# Mutating a minibinder against KefG

The target is the glutathione-regulated potassium-efflux system ancillary protein KefG from Segatella.

Target sequence: MAKVLLVIGHSYQDYSVANKEIVKQLTEAIPGVEVDNLAELYPDFKIDIQAEQQKLLQADIIIVQSPLFWYSMSALTMRWWEETFAHGWAYGSTGTALKGKKIIFGITAGAPTEIYQGGNLGITDQDILNRFKVSAVFCNMEYLGGVFTGGLLNAGSGHLSEAAARAVQEHVDKIVKLIR

Starting binder: MTLDDFLDDLDKAKNLDEAREVIEAMVKYYGEAYDENGGDEEQLEDYEDDVYEFIKEIAKKFGVDEYLLADMYLN

Predicted starting complex, target first:
């Protein structure tokens, strides 16, 4: 049975209903998943590099779930990557720790999904995901894919509308398909 | 309070920081109203529409991208 690490990159987890629901559904769908909640562990952005590297070493599949902030993953997720994926460990002539491990990116956005698919912004969801793919491949990981879901807004209720709930379910289903 | 009440507050906002404060107050108000009314799917959709419409008005007032704001403020 493949060991899965779910890295949660949302910096404001109490704010995001969609992030909470995605995490809940992924943990229900993936038996034995290890949850790595970066905001809970590192509210000061000071990454415990050795602890994070050990979590990655124990995993066969890594899922990185993050909001889209400034057309990228959250600053906390990017800090985690920058610190944890060190030269001589993740890349470089001796950096083989992650070789052959599989990775999936899940990205959520507030703007509607179709805005990132039609090219009207000069950047698409695939352009955004390709940046993360390049980073993973540079570390000799196998990129299984990315899932991008927009239209996920906090409107104060603490609940998802039916449309948002369907989008979250589809987001989760796509990630689970990539594992299998 | 209504979307128009929050739009009046936005008219007074001098910059994006003040505009963000208004939408955060709006989101809080809608959350409290939802809880007091016992929840209703139509209200969820209406509040989502209002919040996104408000983002469009911020974007229009300050000449910035509404999609980036939706991602940064509400995601």
């Amino acid at each position: 049975m493949a060991k899965v690490l779910l890295v949660i990159g949302h910096s404001y987890q109490d704010y995001s209903v969609a992030n909470k629901e995605i995490v809940k559904q992924l943990t229900e769908a993936i038996p034995g998943v290890e949850v790595d909640n970066l905001a809970e562990l590192y509210p000061d952005f000071k990454i415990d590099i050795q602890a994070e590297q050990q979590k990655l070493l124990q995993a066969d599949i890594i899922i990185v779930q993050s909001p889209l902030f400034w057309y990228s993953m959250s600053a906390l997720t990017m800090r985690w990557w920058e610190e944890t994926f060190a030269h001589g460990w993740a890349y470089g002539s001796t950096g083989t720790a992650l070789k052959g491990k599989k990775i999936i990116f899940g990205i959520t956005a507030g703007a509607p999904t179709e805005i990132y698919q039609g090219g009207n912004l000069g950047i698409t969801d695939q352009d955004i995901l390709n940046r993360f793919k390049v980073s993973a491949v540079f570390c000799n990981m196998e990129y299984l894919g990315g899932v991008f879901t927009g239209g996920l807004l906090n409107a104060g209720s603490g609940h998802l509308s039916e449309a948002a709930a369907r989008a979250v379910q589809e987001h989760v289903d796509k990630i689970v398909k990539l594992i299998r | 309070m209504t979307l128009d009440d929050f739009l009046d507050d936005l008219d007074k906002a001098k910059n994006l920081d003040e505009a963000r404060e208004v939408i955060e107050a709006m989101v809080k108000y809608y959350g409290e109203a939802y809880d007091e009314n016992g929840g209703d799917e139509e209200q969820l959709e209406d509040y989502e529409d209002d919040v996104y419409e408000f983002i469009k008005e911020i974007a229009k007032k300050f000449g910035v991208d509404e999609y980036l704001l939706a991602d940064m403020y509400l995601n």

All structures and binding outcomes here are computed, and none has been tested by experiment.

## The target's G110 loop and its 154–162 stretch

Binder A70, in helix 4, rests against target G110. How would you characterise the binding outcome of A70G?

Result: Predicted binding is greatly impaired, and the variant has no reliable pose. Glycine probably costs both a snug methyl contact and some helix stability.

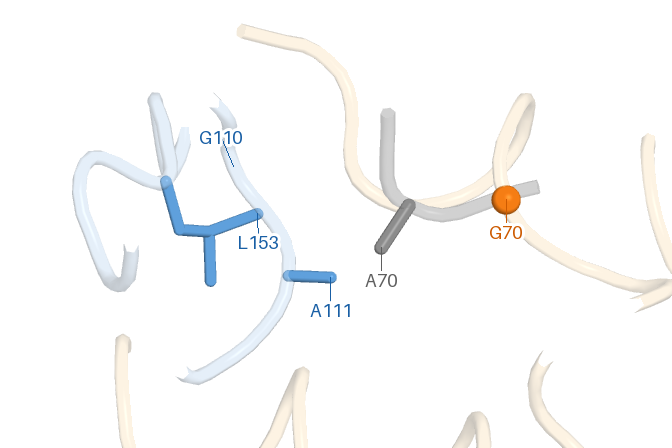
A70G near target G110, A111 and L153, with the old side chain gray, the new one orange and target residues blue. The close-ups each come from a single predicted structure, whose polar contacts are dashed; the text counts only contacts that most of the models share.

Binder V27, in helix 2, grazes target N154, A155 and G156. E41, in helix 3, lies against target S161 and E162, hydrogen-bonding to the E162 backbone despite their like charges. Should V27T with E41L be considered a gain-of-binding variant?

Result: No, it is predicted to lose much of its binding, with no dependable placement. Losing the E41 hydrogen bond may outweigh relieving the repulsion, though V27T could also be responsible.

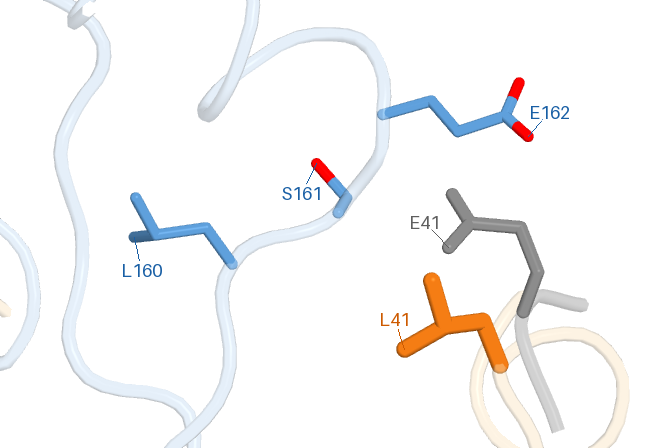
E41L near target L160, S161 and E162, with the variant laid onto the parent's pose.

Binder D35, in helix 2, brushes target S157, while V51, in helix 3, meets target A155, and A70 meets target G110. Is binding worse or better with D35H, V51I and A70E?

Result: Far worse in the prediction, with no convincing pose. Glutamate may crowd the target backbone where alanine fits, but the mutations cannot be separated here.

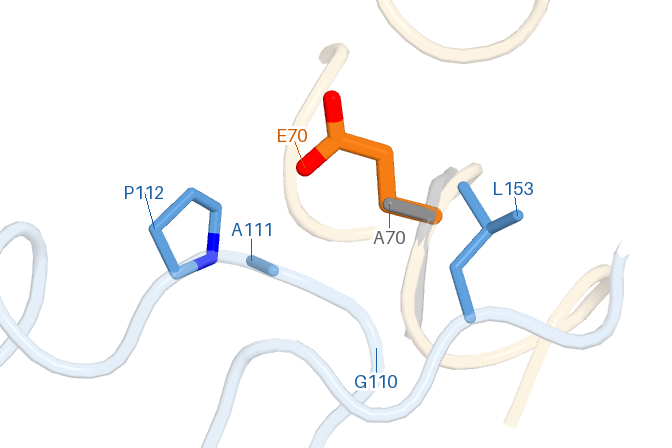
A70E near target G110, A111, P112 and L153.

Is it true that D35H alone, at that light contact with target S157, would leave binding unaffected?

Result: No, predicted binding drops sharply and the pose is uncertain. So faint a contact does not explain this. Because D35H is damaging by itself, the previous variant says little about V51I or A70E.

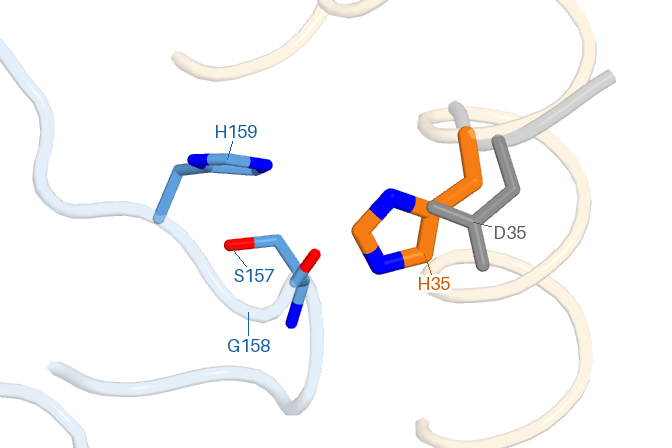
D35H near target S157, G158 and H159.

Binder Y67, in helix 4, packs against target A111, I115 and L121. D71 hydrogen-bonds to target Y116 and the backbone of G110 and A111. L74, in the tail, touches target L153 and pairs backbones with N154. What is the outcome of combining Y67R, D71S and L74F?

Result: Modelled binding is severely impaired, with no trustworthy pose. Arginine may suit the hydrophobic patch poorly, and serine may fall short of aspartate's partners, but neither is tested alone.

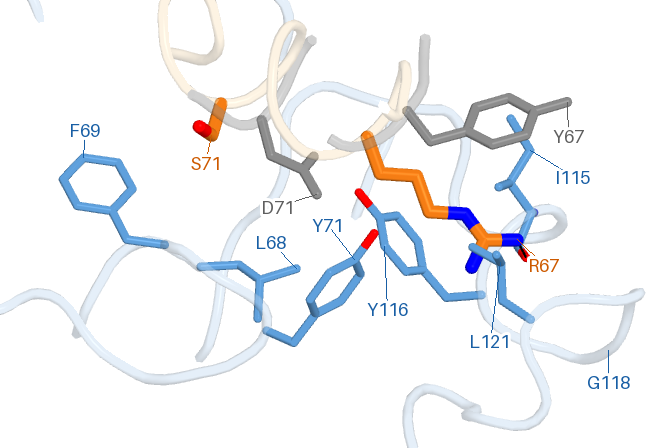
Y67R and D71S near target Y71, I115, Y116 and L121.

## Around target Y15, W70 and Y116

Binder E24 and K28, in helix 2, make no lasting target contact, and M72, in helix 4, lies on target F69 and W70. Is E24Y with K28D and M72Q a gain-of-binding variant?

Result: Yes, the predicted gain is large, and this becomes the parent. Y24 and D28 both settle against target Y15, with D28 hydrogen-bonding to it. Q72 keeps methionine's packing and adds a hydrogen bond to the target W70 backbone. Binder D35 also gains one to target H159. The gain plausibly comes from these additions, though no single mutation can be credited.

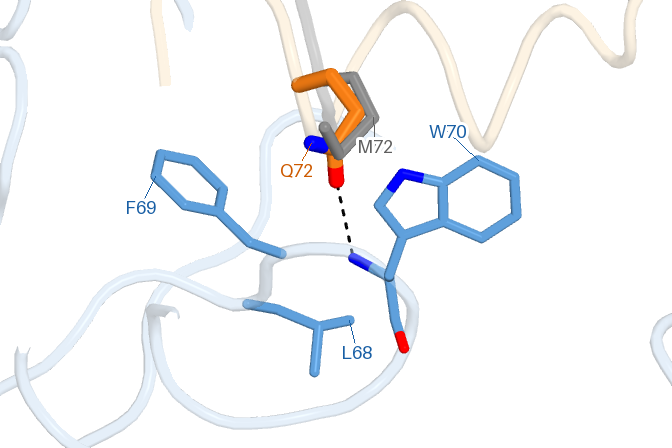
M72Q near target L68, F69 and W70.

Binder D71 still hydrogen-bonds to target G110, A111 and Y116. Is binding worse or better with D71M?

Result: Much worse, as computed, and no firm pose emerges. Methionine cannot replace the carboxylate's hydrogen bonds, which probably anchor helix 4.

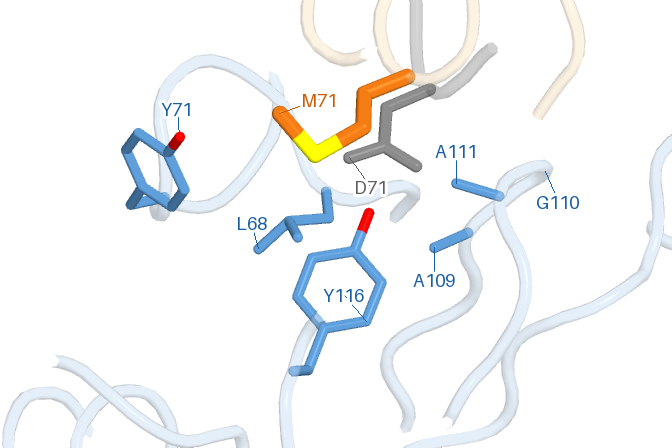
D71M near target G110, A111 and Y116.

Binder D28 engages target Y15, E48 in helix 3 touches target A155 and hydrogen-bonds to S161, and D71 holds the target's G110 loop. Would D28E, E48S and D71Q together leave binding unaffected?

Result: No, predicted binding falls steeply, leaving the placement unresolved. Every variant replacing D71 fares badly, suggesting a need for aspartate's length and charge, although the other mutations may contribute here.

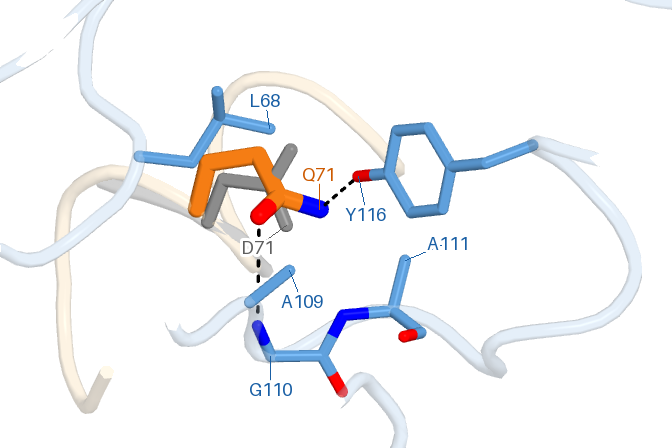
D71Q near target A109, G110, A111 and Y116.

## The helical face around target L153 and P112

In binder helix 3, Y47 skims target A155, while E48 contacts target A155 and S161. How would you characterise Y47S with E48T?

Result: Predicted binding is heavily impaired. S47 only grazes target G156 and S157, T48 only grazes G156, and binder A70 leaves target G110. The shorter side chains seem unable to span the gap.

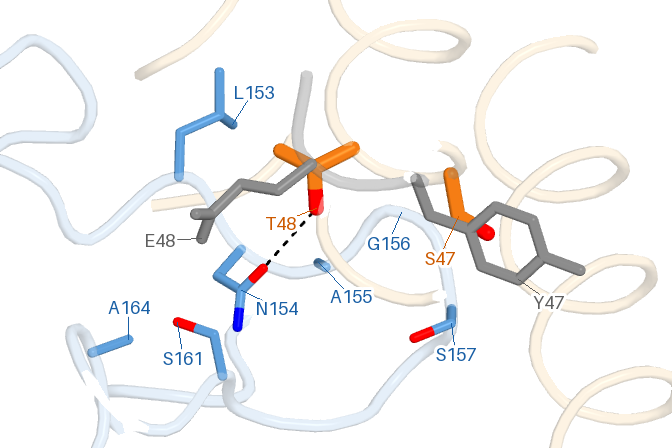
Y47S and E48T near target A155, G156, S157 and S161.

Also in helix 3, binder L44 lies against target H159, L160 and S161, and E48 reaches target A155 and S161. Y52 touches target L153 and hydrogen-bonds to the G110 backbone. Does L44E with E48D and Y52T gain binding?

Result: No, it loses binding in the model. E44 shifts to target S157, D48 keeps only A155, and T52 scarcely reaches L153. Binder E41 also loses target S161 and E162, so this helix probably needs its hydrophobic bulk and reach.

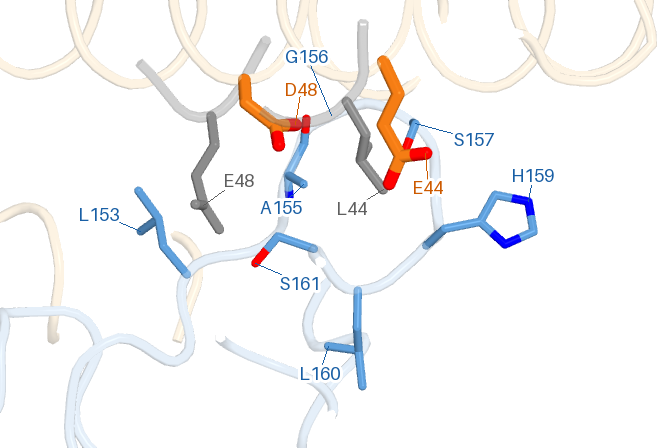
L44E and E48D near target A155, S157, H159 and S161.

Binder Y67 covers target A111, P112, I115 and L121. Is binding worse or better with Y67L?

Result: It is predicted to be far worse. Of that patch, leucine retains only I115. Hydrophobicity alone appears insufficient, and a broad ring likely fits better, consistent with the earlier Y67R variant.

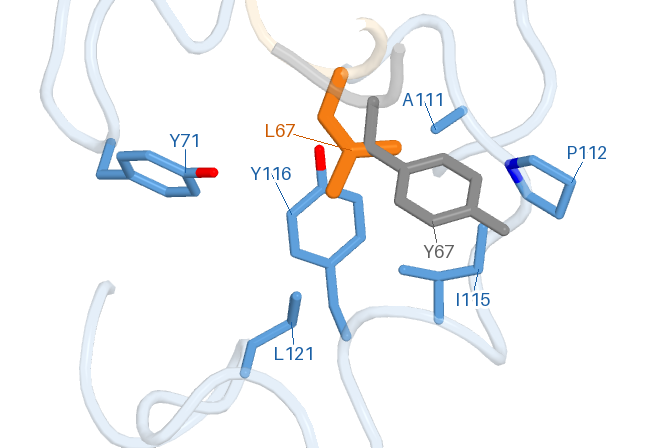
Y67L near target A111, P112, I115 and L121.

Binder Y52 contacts target G110 and L153, and binder L68, in helix 4, sits against target W70 and Y71. Is it true that Y52W with L68F would leave binding unaffected?

Result: No, predicted binding rises, making this the parent. W52 gives up the hydrogen bond but spreads over target A111, P112 and L153, while F68 keeps leucine's aromatic neighbours. Larger rings may fill these surfaces better, even though binder D28 loses target Y15. Their separate contributions are unknown.

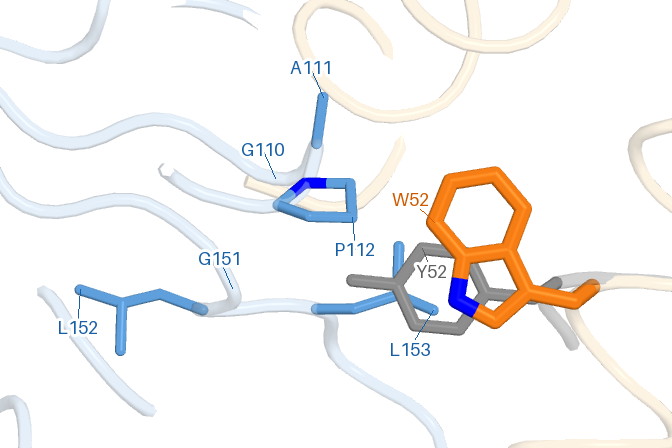
Y52W near target G110, A111, P112 and L153.

Binder A33, in helix 2, has no persistent contact with the target. What is the binding outcome of A33M?

Result: Computed binding improves, and the mutation is carried forward. M33 makes no steady contact either, so direct interaction cannot explain the gain. Binder L44 picks up target A155 and L74 picks up N154, while V27 loses A155, perhaps through a small shift in helix packing.

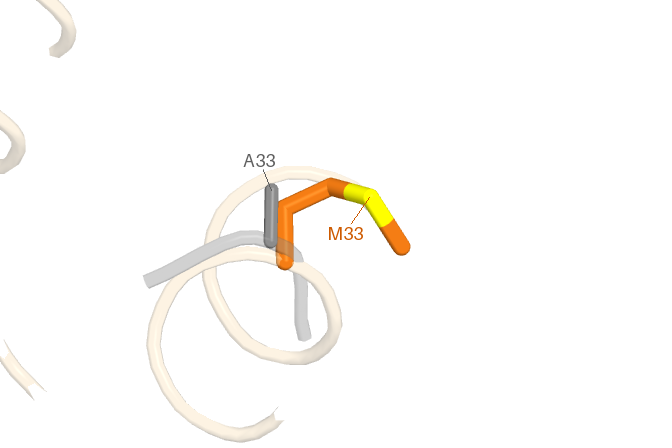
A33M, with no target residue close enough to be drawn.

## The binder's tail and the target's Y15 loop

Binder F68 lies on target W70 and Y71. The terminal N75 hydrogen-bonds to target H10 and T108 and touches A109 and G110. Should F68V with N75V be considered a gain-of-binding variant?

Result: No, a loss is predicted. V68 keeps the same partners. V75 bonds through its backbone to target H10 and S16 and packs against T108, A109, L152 and L153, but the T108 hydrogen bonds disappear. That loss, the smaller side chain at 68, or both may be responsible.

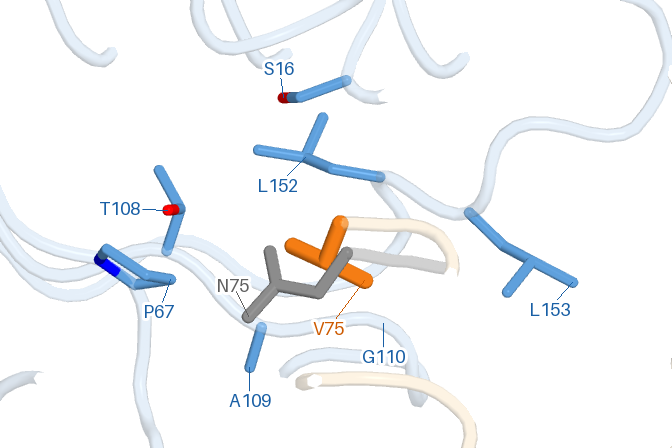
N75V near target S16, T108, A109, L152 and L153.

Binder Y24 rests on target Y15, and D28 now hydrogen-bonds to target Y15 and S157. Is binding worse or better with Y24E and D28K, which restore the starting residues?

Result: Worse, by prediction. E24 hardly reaches target Y15, and K28 has no stable partner. This supports a joint contribution from Y24 and D28 without separating them.

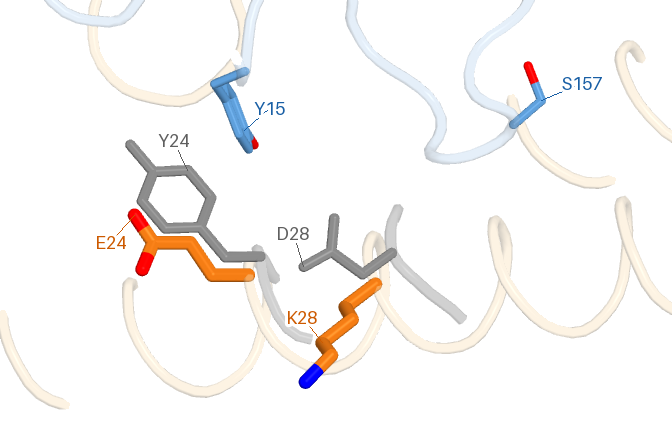
Y24E and D28K near target Y15 and S157.

Binder L74 packs against target L153 and N154 and pairs backbones with N154. Would L74Q leave binding unaffected?

Result: No, modelled binding drops. Q74 retains the backbone bond and the L153 contact but stops packing on N154. Binder L44 loses target A155, and I55 loses L153. A polar amide probably suits this hydrophobic cluster less well than leucine.

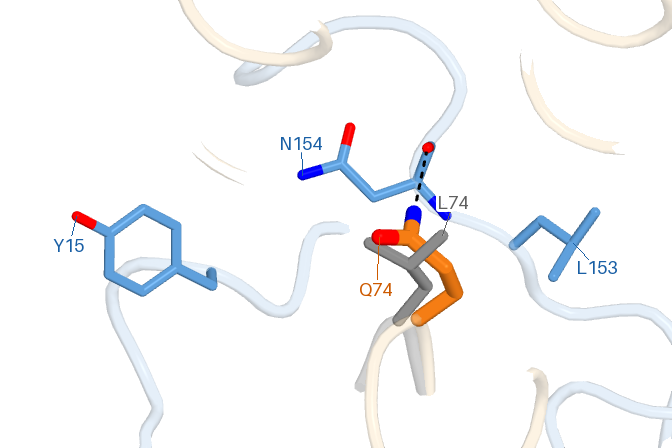
L74Q near target Y15, L153 and N154.

## What KefG wants from a binder

The best design carries E24Y, K28D, A33M, Y52W, L68F and M72Q. Its interface is confidently modelled, and it is predicted to bind far better than the start.

Final binder: MTLDDFLDDLDKAKNLDEAREVIYAMVDYYGEMYDENGGDEEQLEDYEDDVWEFIKEIAKKFGVDEYFLADQYLN

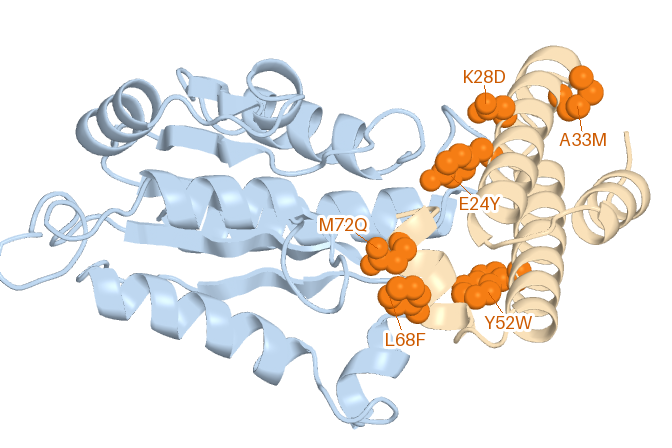
The final complex, with the target pale blue, the binder pale orange and side chains that differ from the start as orange spheres.

In binder helix 4 and the tail, the predictions favor a broad aromatic at 67 over target A111, P112 and I115, alanine at 70 against G110, and aspartate at 71 for the G110–A111 backbone and Y116. They also favor leucine at 74 beside target L153. From combined mutations, they support phenylalanine at 68 and glutamine at 72 near target W70, and asparagine at 75 for T108.

In helix 3, the favored designs have tryptophan at 52 across target P112 and L153, and keep E41, L44, Y47 and E48 along the target's 155–162 stretch. In helix 2, they pair Y24 with D28 at target Y15, keep D35 beside target H159, and carry M33, whose benefit seems indirect.

The predictions argue against replacing D71, shrinking the residues at 67 or 70, shortening helix 3's contact side chains, putting glutamine at 74, or putting histidine at 35.